Mutating a nanobody against a STAS domain-containing protein

The target is a STAS domain-containing protein from Alicyclobacillaceae: MSLSVQVTQASPQSAVVKVEGEVDIFTVDHLLAAIEKCNAKTIVLNCEGLVFIDSTGIGLLLRKMVELKEQGINVTFDSVPEPIDAILDEMGIYEILDELNGR

The starting nanobody, numbered sequentially and not by an antibody scheme: QVQLQESGGGLVQPGGSLRLSCAASGSDVRIILSGWYRQVPGKERELVATIFGEDDASFADSARGRFTISRGNAKNTVYLQMNNLKPEDTAVYYCWSLVSRGGISETWGQGTQVTVSS

Folding the sequences together gives this model.
């Protein structure tokens, strides 16, 4: 039930959001708020410290990514730990992301 | 564009129940994630419940133990069953869905009023 989010401006048009802890219905709004405050066209979610994400957390994050894509802002995942990567793959999240990005 | 049609709101006494429905328009629509938000005038919209896929549900603390969320047999309808309703549940309830139909998009219903009073 805890989440830590840190935002770093990597360049004038890109930001990195470092995510540590758990993303679920109770914490996801904290992550979404941090993403919304980024002043960037490209936002990279550094997931190295992500230890848990459930279907509500990823679903609401996907919703935000759709909203931002319509505004010309791309959000991508980076450094996804193997256990999380397997969960996202089993849920079909990478296929949804491909569809969102026109692939 | 996929449209959501909400129904089931109304006036109910405290302790009563209501079942809200949310139906997605069109054929070949696939609902990825759906949820219910509610809004009391002058306040921000708050999340009540979500369902991912067919049966992966989550609830805000205010709804836990009293509400359930499910998908209908046709799989293009989402239900919110609200039991043991309290005056604090009075709000406009909005259905929301992330859908796939030749691309990924989100859509909202127009809202349905739930009023709990004696």
């Amino acid at each position: 039930m805890s989440l830590s989010v840190q935002v770093t401006q990597a360049s004038p048009q890109s930001a990195v959001v470092k995510v540590e802890g758990e993303v679920d219905i109770f914490t996801v709004d904290h992550l979404l708020a941090a993403i919304e405050k980024c002043n960037a066209k490209t936002i990279v979610l550094n997931c190295e410290g992500l230890v848990f994400i459930d279907s509500t957390g990823i679903g609401l994050l996907l919703r935000k990514m759709v909203e931002l894509k319509e505004q010309g802002i791309n959000v991508t995942f980076d450094s996804v730990p193997e256990p999380i990567d397997a969960i996202l793959d089993e849920m079909g999240i990478y296929e949804i992301l491909d569809e969102l990005n026109g692939r | 564009q996929v449209q959501l049609q909400e129904s089931g709101g109304g006036l109910v006494q405290p302790g009563g129940s209501l079942r809200l429905s949310c139906a997605a328009s069109g054929s070949d629509v696939r609902i990825i994630l759906s949820g219910w938000y509610r809004q009391v005038p002058g306040k921000e919209r708050e999340l009540v419940a979500t369902i991912f896929g067919e049966d992966d549900a989550s609830f805000a603390d205010s709804a836990r133990g009293r509400f359930t969320i499910s998908r209908g047999n046709a799989k293009n309808t989402v239900y919110l069953q609200m039991n043991n309703l309290k005056p604090e549940d009075t709000a406009v309830y909005y259905c929301w869905s992330l859908v796939s139909r030749g691309g990924i998009s989100e859509t909202w219903g127009q809202g349905t009023q739930v009023t709990v009073s004696s």

All structures and binding outcomes here are computed, and none is measured.

1. What does Gly103Arg do in the binder's CDR3 loop? Prediction: Affinity is expected to stay about the same. The glycine backbone hydrogen-bonds to the target's Glu99, whereas arginine only grazes that residue. The new positive charge forms no salt bridge in this model, and the starting sequence remains the best design so far.

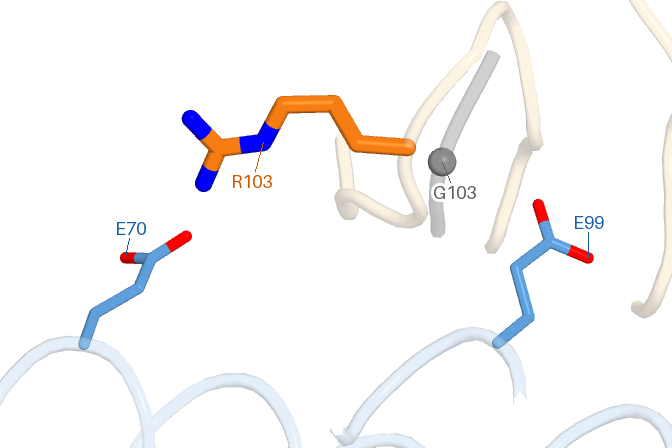
Gly103Arg with target Glu70 and Glu99, showing the old residue in gray, the new one in orange and target residues in blue. Throughout, dashed lines are the polar contacts of just the one model drawn; some don't hold up in repeat predictions, and the text doesn't count them.

2. How does Ser58Leu + Gly102Ser fare? Prediction: The calculation strongly disfavors this candidate, and it is dropped. Ser58 in CDR2 hydrogen-bonds to and rests against target Thr56, while Gly102 in CDR3 hardly reaches target Glu99. The mutant has no reliable modelled placement. Leucine may be too bulky beside Thr56, but the two effects cannot be separated.

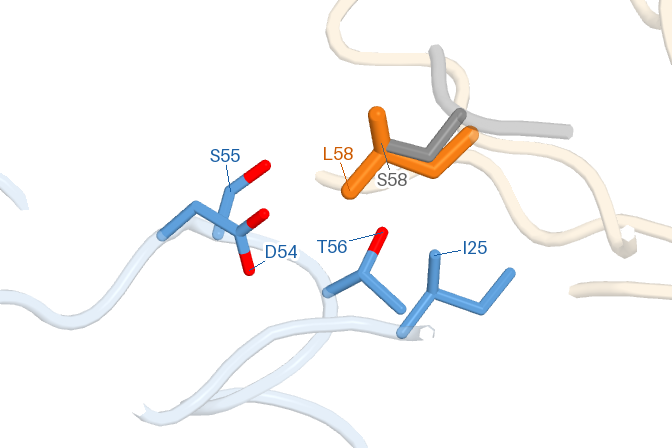
Ser58Leu with target Ile25, Asp54, Ser55 and Thr56.

3. What follows from Phe52Leu + Ser100Ala? Prediction: The pair underperforms in silico and is not kept. Phe52 in CDR2 lies against target Ser55, Met91 and Ile93, and Ser100 in CDR3 hydrogen-bonds to target Glu99. The new contacts are uncertain. Leucine offers less nonpolar surface and alanine has no hydroxyl, so either mutation could be responsible.

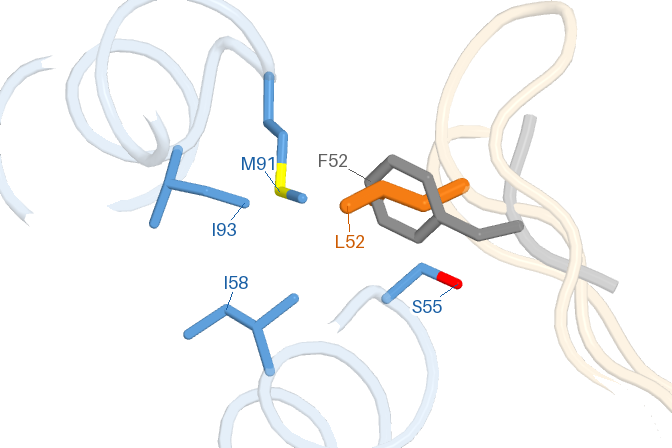
Phe52Leu with target Ser55, Ile58, Met91 and Ile93.

4. Does Ser105Asp in CDR3 make a difference? Prediction: The calculation has no real preference, so serine stays. Ser105 only brushes target Val66, and aspartate puts a negative charge near target Glu70. Like charges repel, but this position may be peripheral enough for water to soften the effect.

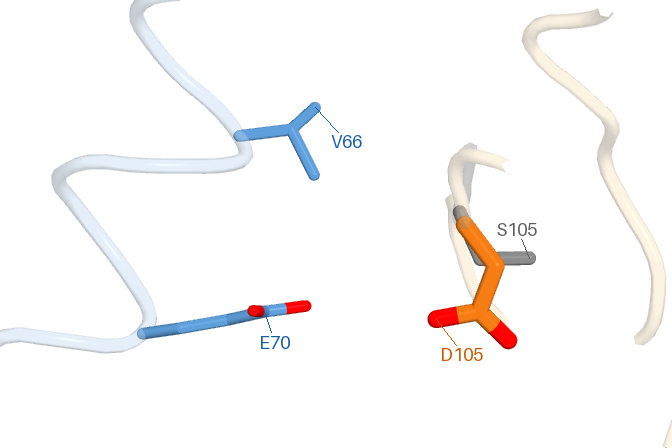
Ser105Asp with target Val66 and Glu70.

5. What happens with Thr50Gly in CDR2? Prediction: It is expected to reduce affinity, and threonine is retained. Thr50 both hydrogen-bonds to and packs against Thr56 on a target helix. Glycine has no side chain for either job, a likely reason for the loss, although the mutant complex cannot be modelled with confidence.

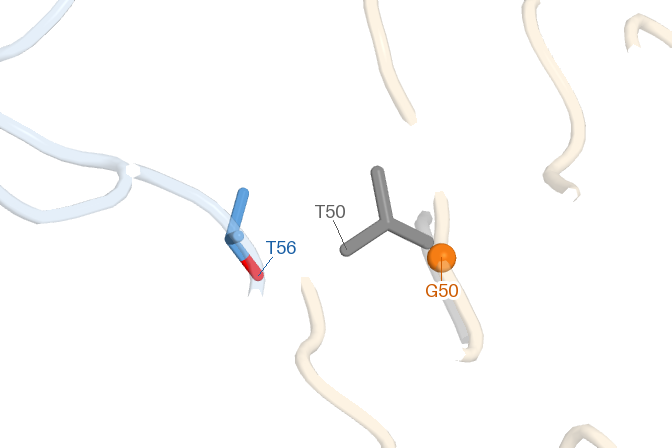
Thr50Gly with target Thr56.

6. How does CDR3 respond to Gly102Arg? Prediction: The candidate runs about level with the best design so far and is not adopted. Glycine has marginal contact with target Glu99, and arginine finds no lasting partner. The neighboring Gly103 also loses its backbone hydrogen bond to Glu99, which suggests that this bond contributes little.

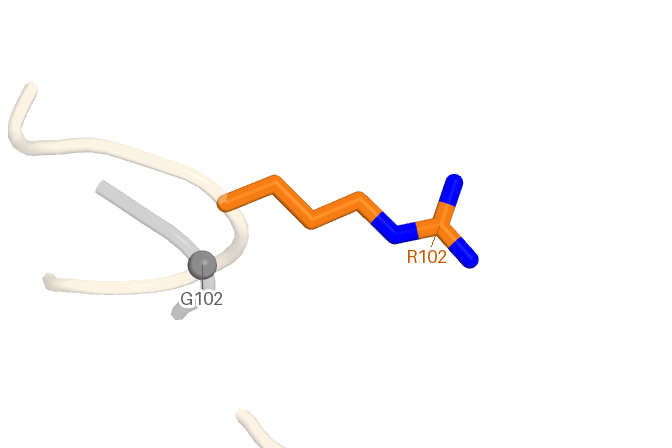
Gly102Arg, with no target residue near enough to draw.

7. What is the effect of Ile32Thr in CDR1? Prediction: It is disfavored by the calculation and set aside. Ile32 makes a hydrophobic contact with Ile96 on a target helix. Threonine is smaller and more polar, so it probably covers that residue less well, but there is no dependable mutant structure to confirm this.

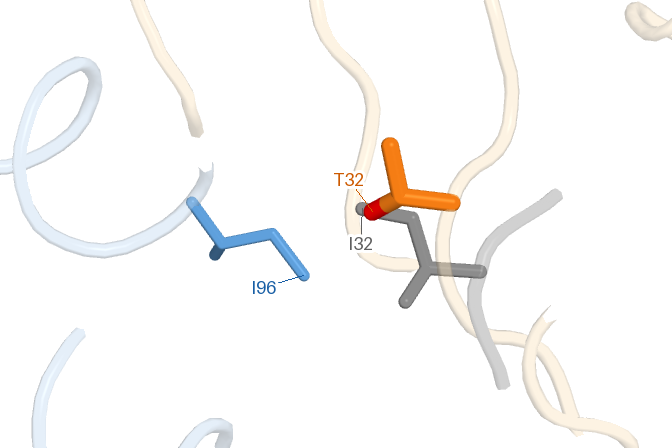
Ile32Thr with target Ile96.

8. Where does Ile104Val in CDR3 leave the design? Prediction: It performs much as before in silico, and isoleucine stays. Ile104 sits against target Ile96 and Glu99, while valine sits against Glu99 and Leu100. The shorter branched side chain apparently trades one hydrophobic partner for a comparable one.

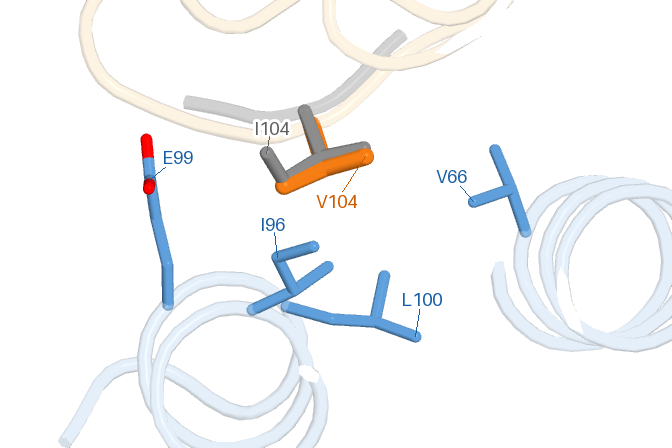
Ile104Val with target Val66, Ile96, Glu99 and Leu100.

9. What about Ile104Thr + Ser105Gly? Prediction: Together they are expected to reduce affinity, and neither is kept. The original residues supply packing against target Ile96 and Glu99 at position 104 and a glancing contact with target Val66 at 105. The candidate's binding geometry is unresolved. Threonine's polarity may suit this patch poorly, or glycine may loosen the loop.

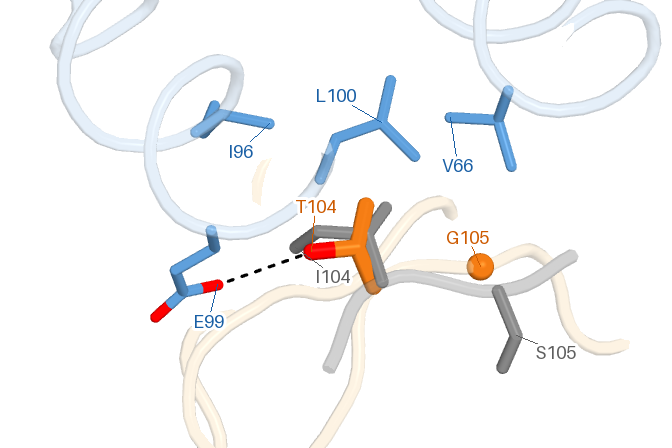
Ile104Thr + Ser105Gly with target Val66, Ile96, Glu99 and Leu100.

10. What comes of Glu106Gln in CDR3? Prediction: It is neither favored nor disfavored, so glutamate remains. Glu106 lies against target Arg63 and Glu67, forming a salt bridge with the first and facing a like charge on the second. Glutamine contacts target Val66 instead. Removing an attraction and a repulsion together may roughly balance out.

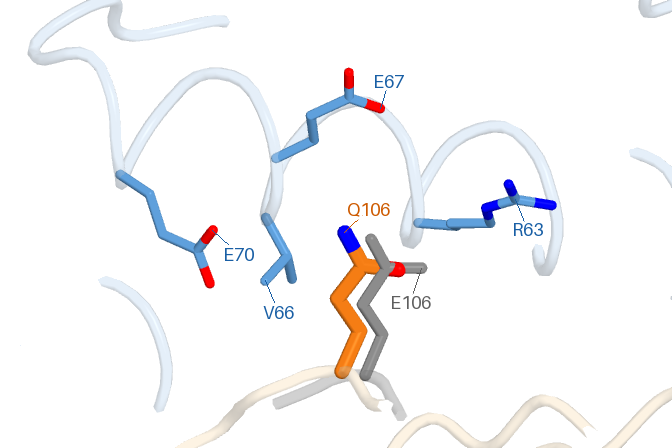
Glu106Gln with target Arg63, Val66, Glu67 and Glu70.

11. How does Leu33Val in CDR1 compare? Prediction: It outperforms the starting sequence in silico by a wide margin and becomes the best design so far. Both side chains rest on Gly59 in a target helix, and the binder's Gly103 loses its backbone hydrogen bond to target Glu99. These contacts do not explain the gain. Compact valine may simply fit better against the helix.

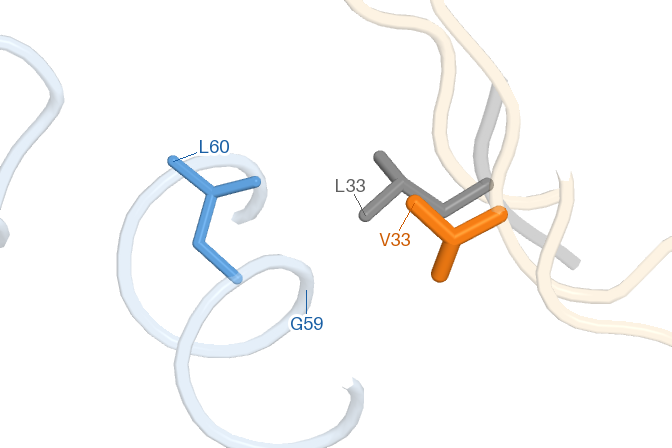
Leu33Val with target Gly59 and Leu60.

12. With Val33 in place, what does Phe52Gly do? Prediction: It is expected to reduce affinity sharply and is discarded. The ring covers target Ser55, Gly59, Met91 and Ile93, whereas glycine scarcely meets Ser55. The binder's Val33 and Tyr37 also lose their packing against target Gly59 and Arg63, respectively, and its Arg30 switches salt bridges from target Glu99 to Glu95. New contacts, from Ile32 to target Leu62 and from Asp56 to the backbone of Ser55, apparently cannot replace the ring's hydrophobic surface.

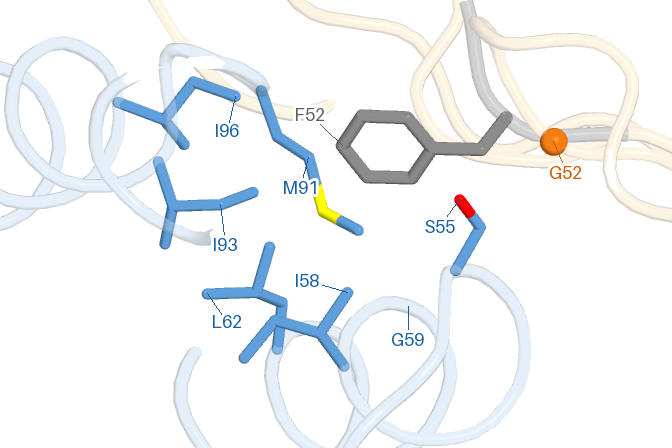
Phe52Gly with target residues including Ser55, Gly59, Met91 and Ile93.

13. How does Ser58Gly in CDR2 turn out? Prediction: The calculation favors it, and it joins Val33 in the best design so far. Serine's hydrogen bond to target Thr56 disappears, leaving only faint contact with target Ile25 and Thr56. No new interaction accounts for the result. Extra room or backbone freedom may matter more than the bond, which would also fit the leucine in candidate 2.

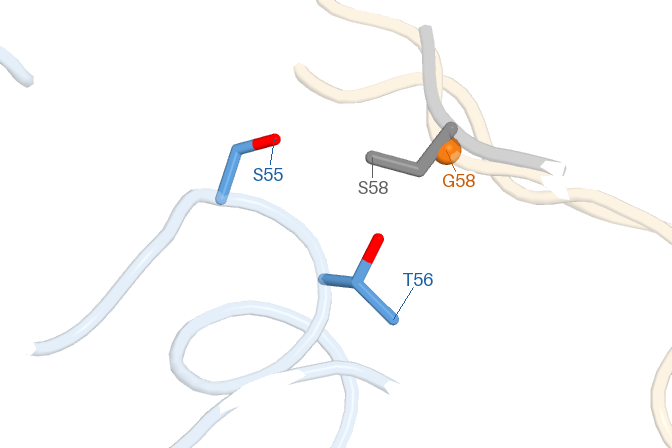
Ser58Gly with target Ser55 and Thr56.

14. What does the combination Gly102Arg + Glu106Gln give? Prediction: It underperforms the best design so far in silico and is left behind. Position 102 has no stable target contact before or after. Gln106 gives up the salt bridge to target Arg63 and only skims Arg63, Val66 and Glu67, while the binder's Leu98 also stops packing against Arg63. A looser hold on that arginine may be the cause, though each mutation alone is about neutral in the starting sequence.

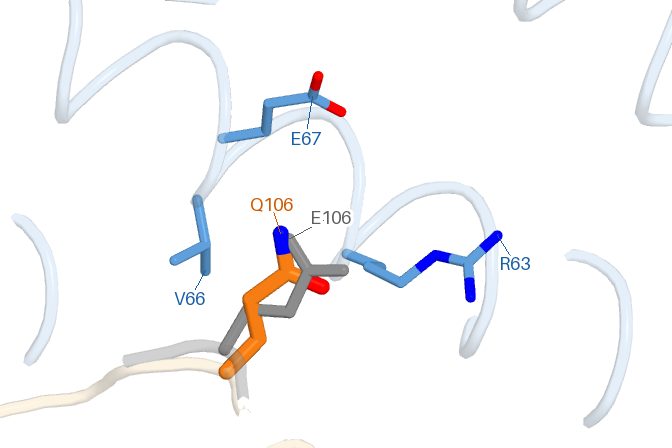
Glu106Gln with target Arg63, Val66 and Glu67.

15. What happens with Leu98Ile + Ile104Lys in CDR3? Prediction: The pair is heavily disfavored by the calculation and goes no further. Leu98 lies against target Leu62, Arg63 and Val66, and Ile104 against target Ile96, Glu99 and Leu100. No trustworthy arrangement emerges for the mutant. Altered branching at 98 or a charge at 104 could each disturb this largely hydrophobic packing.

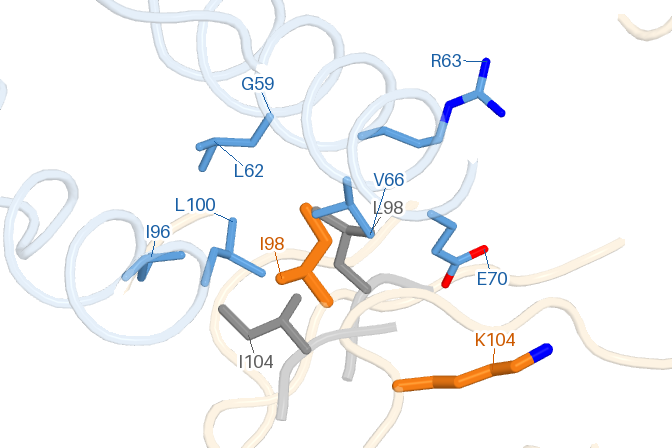
Leu98Ile + Ile104Lys with target residues including Leu62, Arg63, Val66, Ile96 and Leu100.

16. How does Ser100Pro affect the design? Prediction: It is expected to reduce affinity greatly, so serine stays. The hydrogen bond to target Glu99 dwindles to a slight touch, although the binder's Ile104 gains packing against target Val66. Proline cannot donate a hydrogen bond and restricts the backbone, and either property could hurt here.

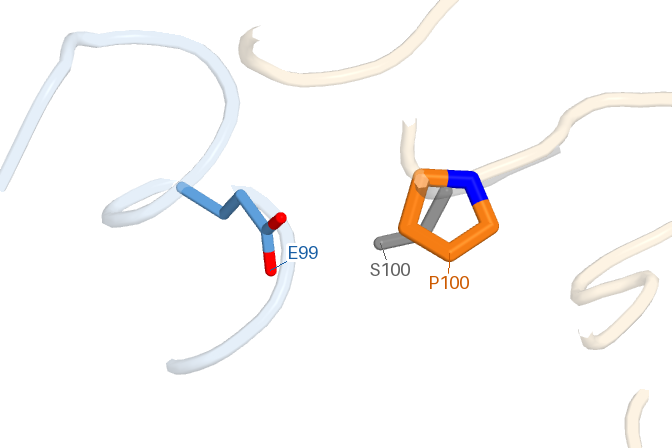
Ser100Pro with target Glu99.

17. What is the result of Asp56Arg + Gly103Arg? Prediction: The pair is expected to enhance affinity, and both mutations are carried forward. In CDR2, Asp56 touches and hydrogen-bonds to target Ser55. Arg56 keeps that contact, bonds through its own backbone and also reaches target Met91. Position 103 goes from grazing target Glu99 to a salt bridge with target Glu70. Both changes plausibly help. Gly103Arg alone is neutral in candidate 1, but in a different background and without this bridge, so the credit cannot be assigned.

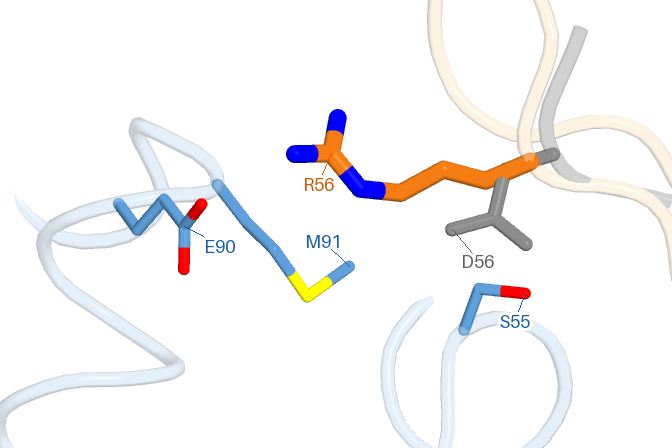
Asp56Arg with target Ser55, Glu90 and Met91.

18. How does Trp96Gln + Ser100Leu perform? Prediction: It underperforms severely in silico and is rejected. Trp96 in CDR3 spans target Leu60 and Arg63, but glutamine keeps only Arg63. Leu100 hardly meets target Glu99, serine's hydrogen-bond partner. Elsewhere in the binder, Trp108 gains packing against Arg63 as Tyr37 loses it, Arg30 loses its salt bridge to Glu99, and Thr50 stops packing against target Thr56. The disruption looks widespread and cannot be pinned on one mutation.

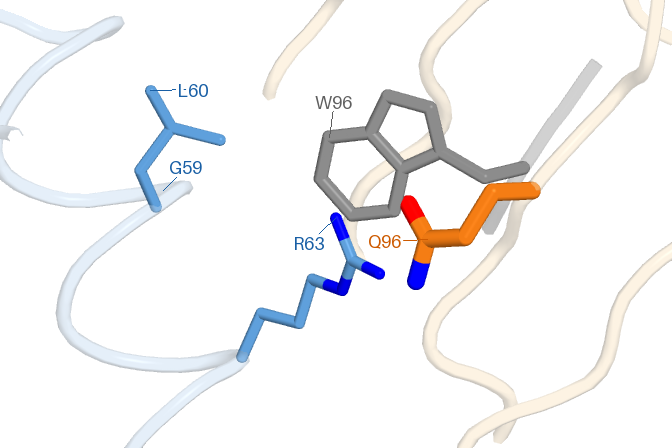
Trp96Gln with target Gly59, Leu60 and Arg63.

19. What does Ser100Glu + Ile104Val bring? Prediction: The calculation strongly disfavors it, and the best design so far stands. Glu100 replaces the hydrogen bond to target Glu99 with a nearby like charge. Ile104 packs against target Glu99 and Leu100, whereas valine only brushes them and Val66. The binder's Thr50 also loses packing against target Thr56. Repulsion is the likelier cause, since valine alone is tolerated in candidate 8, albeit in the starting background.

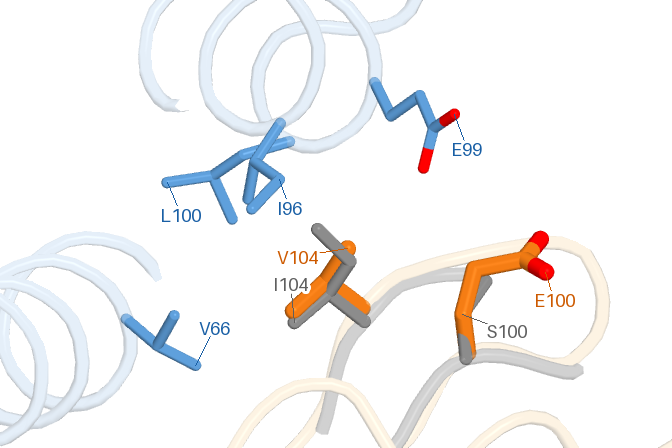
Ser100Glu + Ile104Val with target Val66, Ile96, Glu99 and Leu100.

The best design overall carries Leu33Val + Asp56Arg + Ser58Gly + Gly103Arg and far outperforms the starting nanobody in silico: QVQLQESGGGLVQPGGSLRLSCAASGSDVRIIVSGWYRQVPGKERELVATIFGEDRAGFADSARGRFTISRGNAKNTVYLQMNNLKPEDTAVYYCWSLVSRGRISETWGQGTQVTVSS

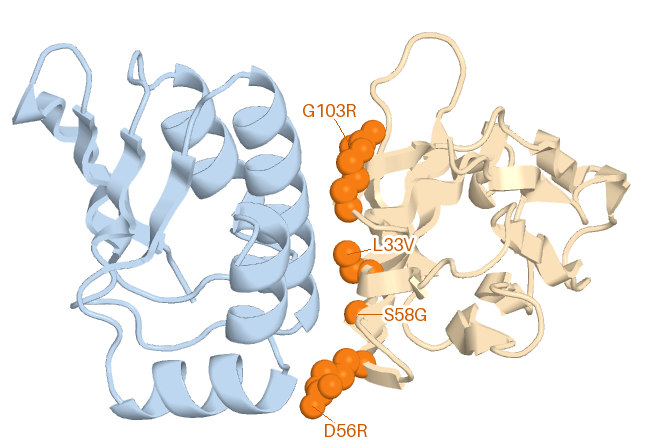
The final complex, with the target in pale blue, the binder in pale orange and the side chains that differ from the start as orange spheres.

What does this target want from a binder? The predictions favor close hydrophobic coverage of its helices. In the confidently modelled final complex, the binder's aromatic Phe52 covers target Ile58, Gly59, Leu62, Met91 and Ile93. Compact Val33, the source of the largest predicted gain, rests on target Gly59. Ile32, Trp96, Leu98 and Ile104 extend the binder's nonpolar surface, although positions 96 and 98 are mutated only alongside others.

Around this core, the predictions favor small hydroxyl-bearing side chains at binder positions 50 and 100, which hydrogen-bond to target Thr56 and Glu99, along with glycine at 58 and the arginine pair at 56 and 103. Modelled salt bridges join the binder's Arg30, Arg103 and Glu106 to target Glu99, Glu70 and Arg63, respectively. Framework residues Tyr37, Leu47 and Asp61 also contact the target, but their preferences are untested.

The calculation disfavors removing the side chain at binder position 50 or 52, making 32 polar, or placing proline at 100. Paired mutations also suggest avoiding bulk at 58, a negative charge at 100, and polar or charged residues at 104.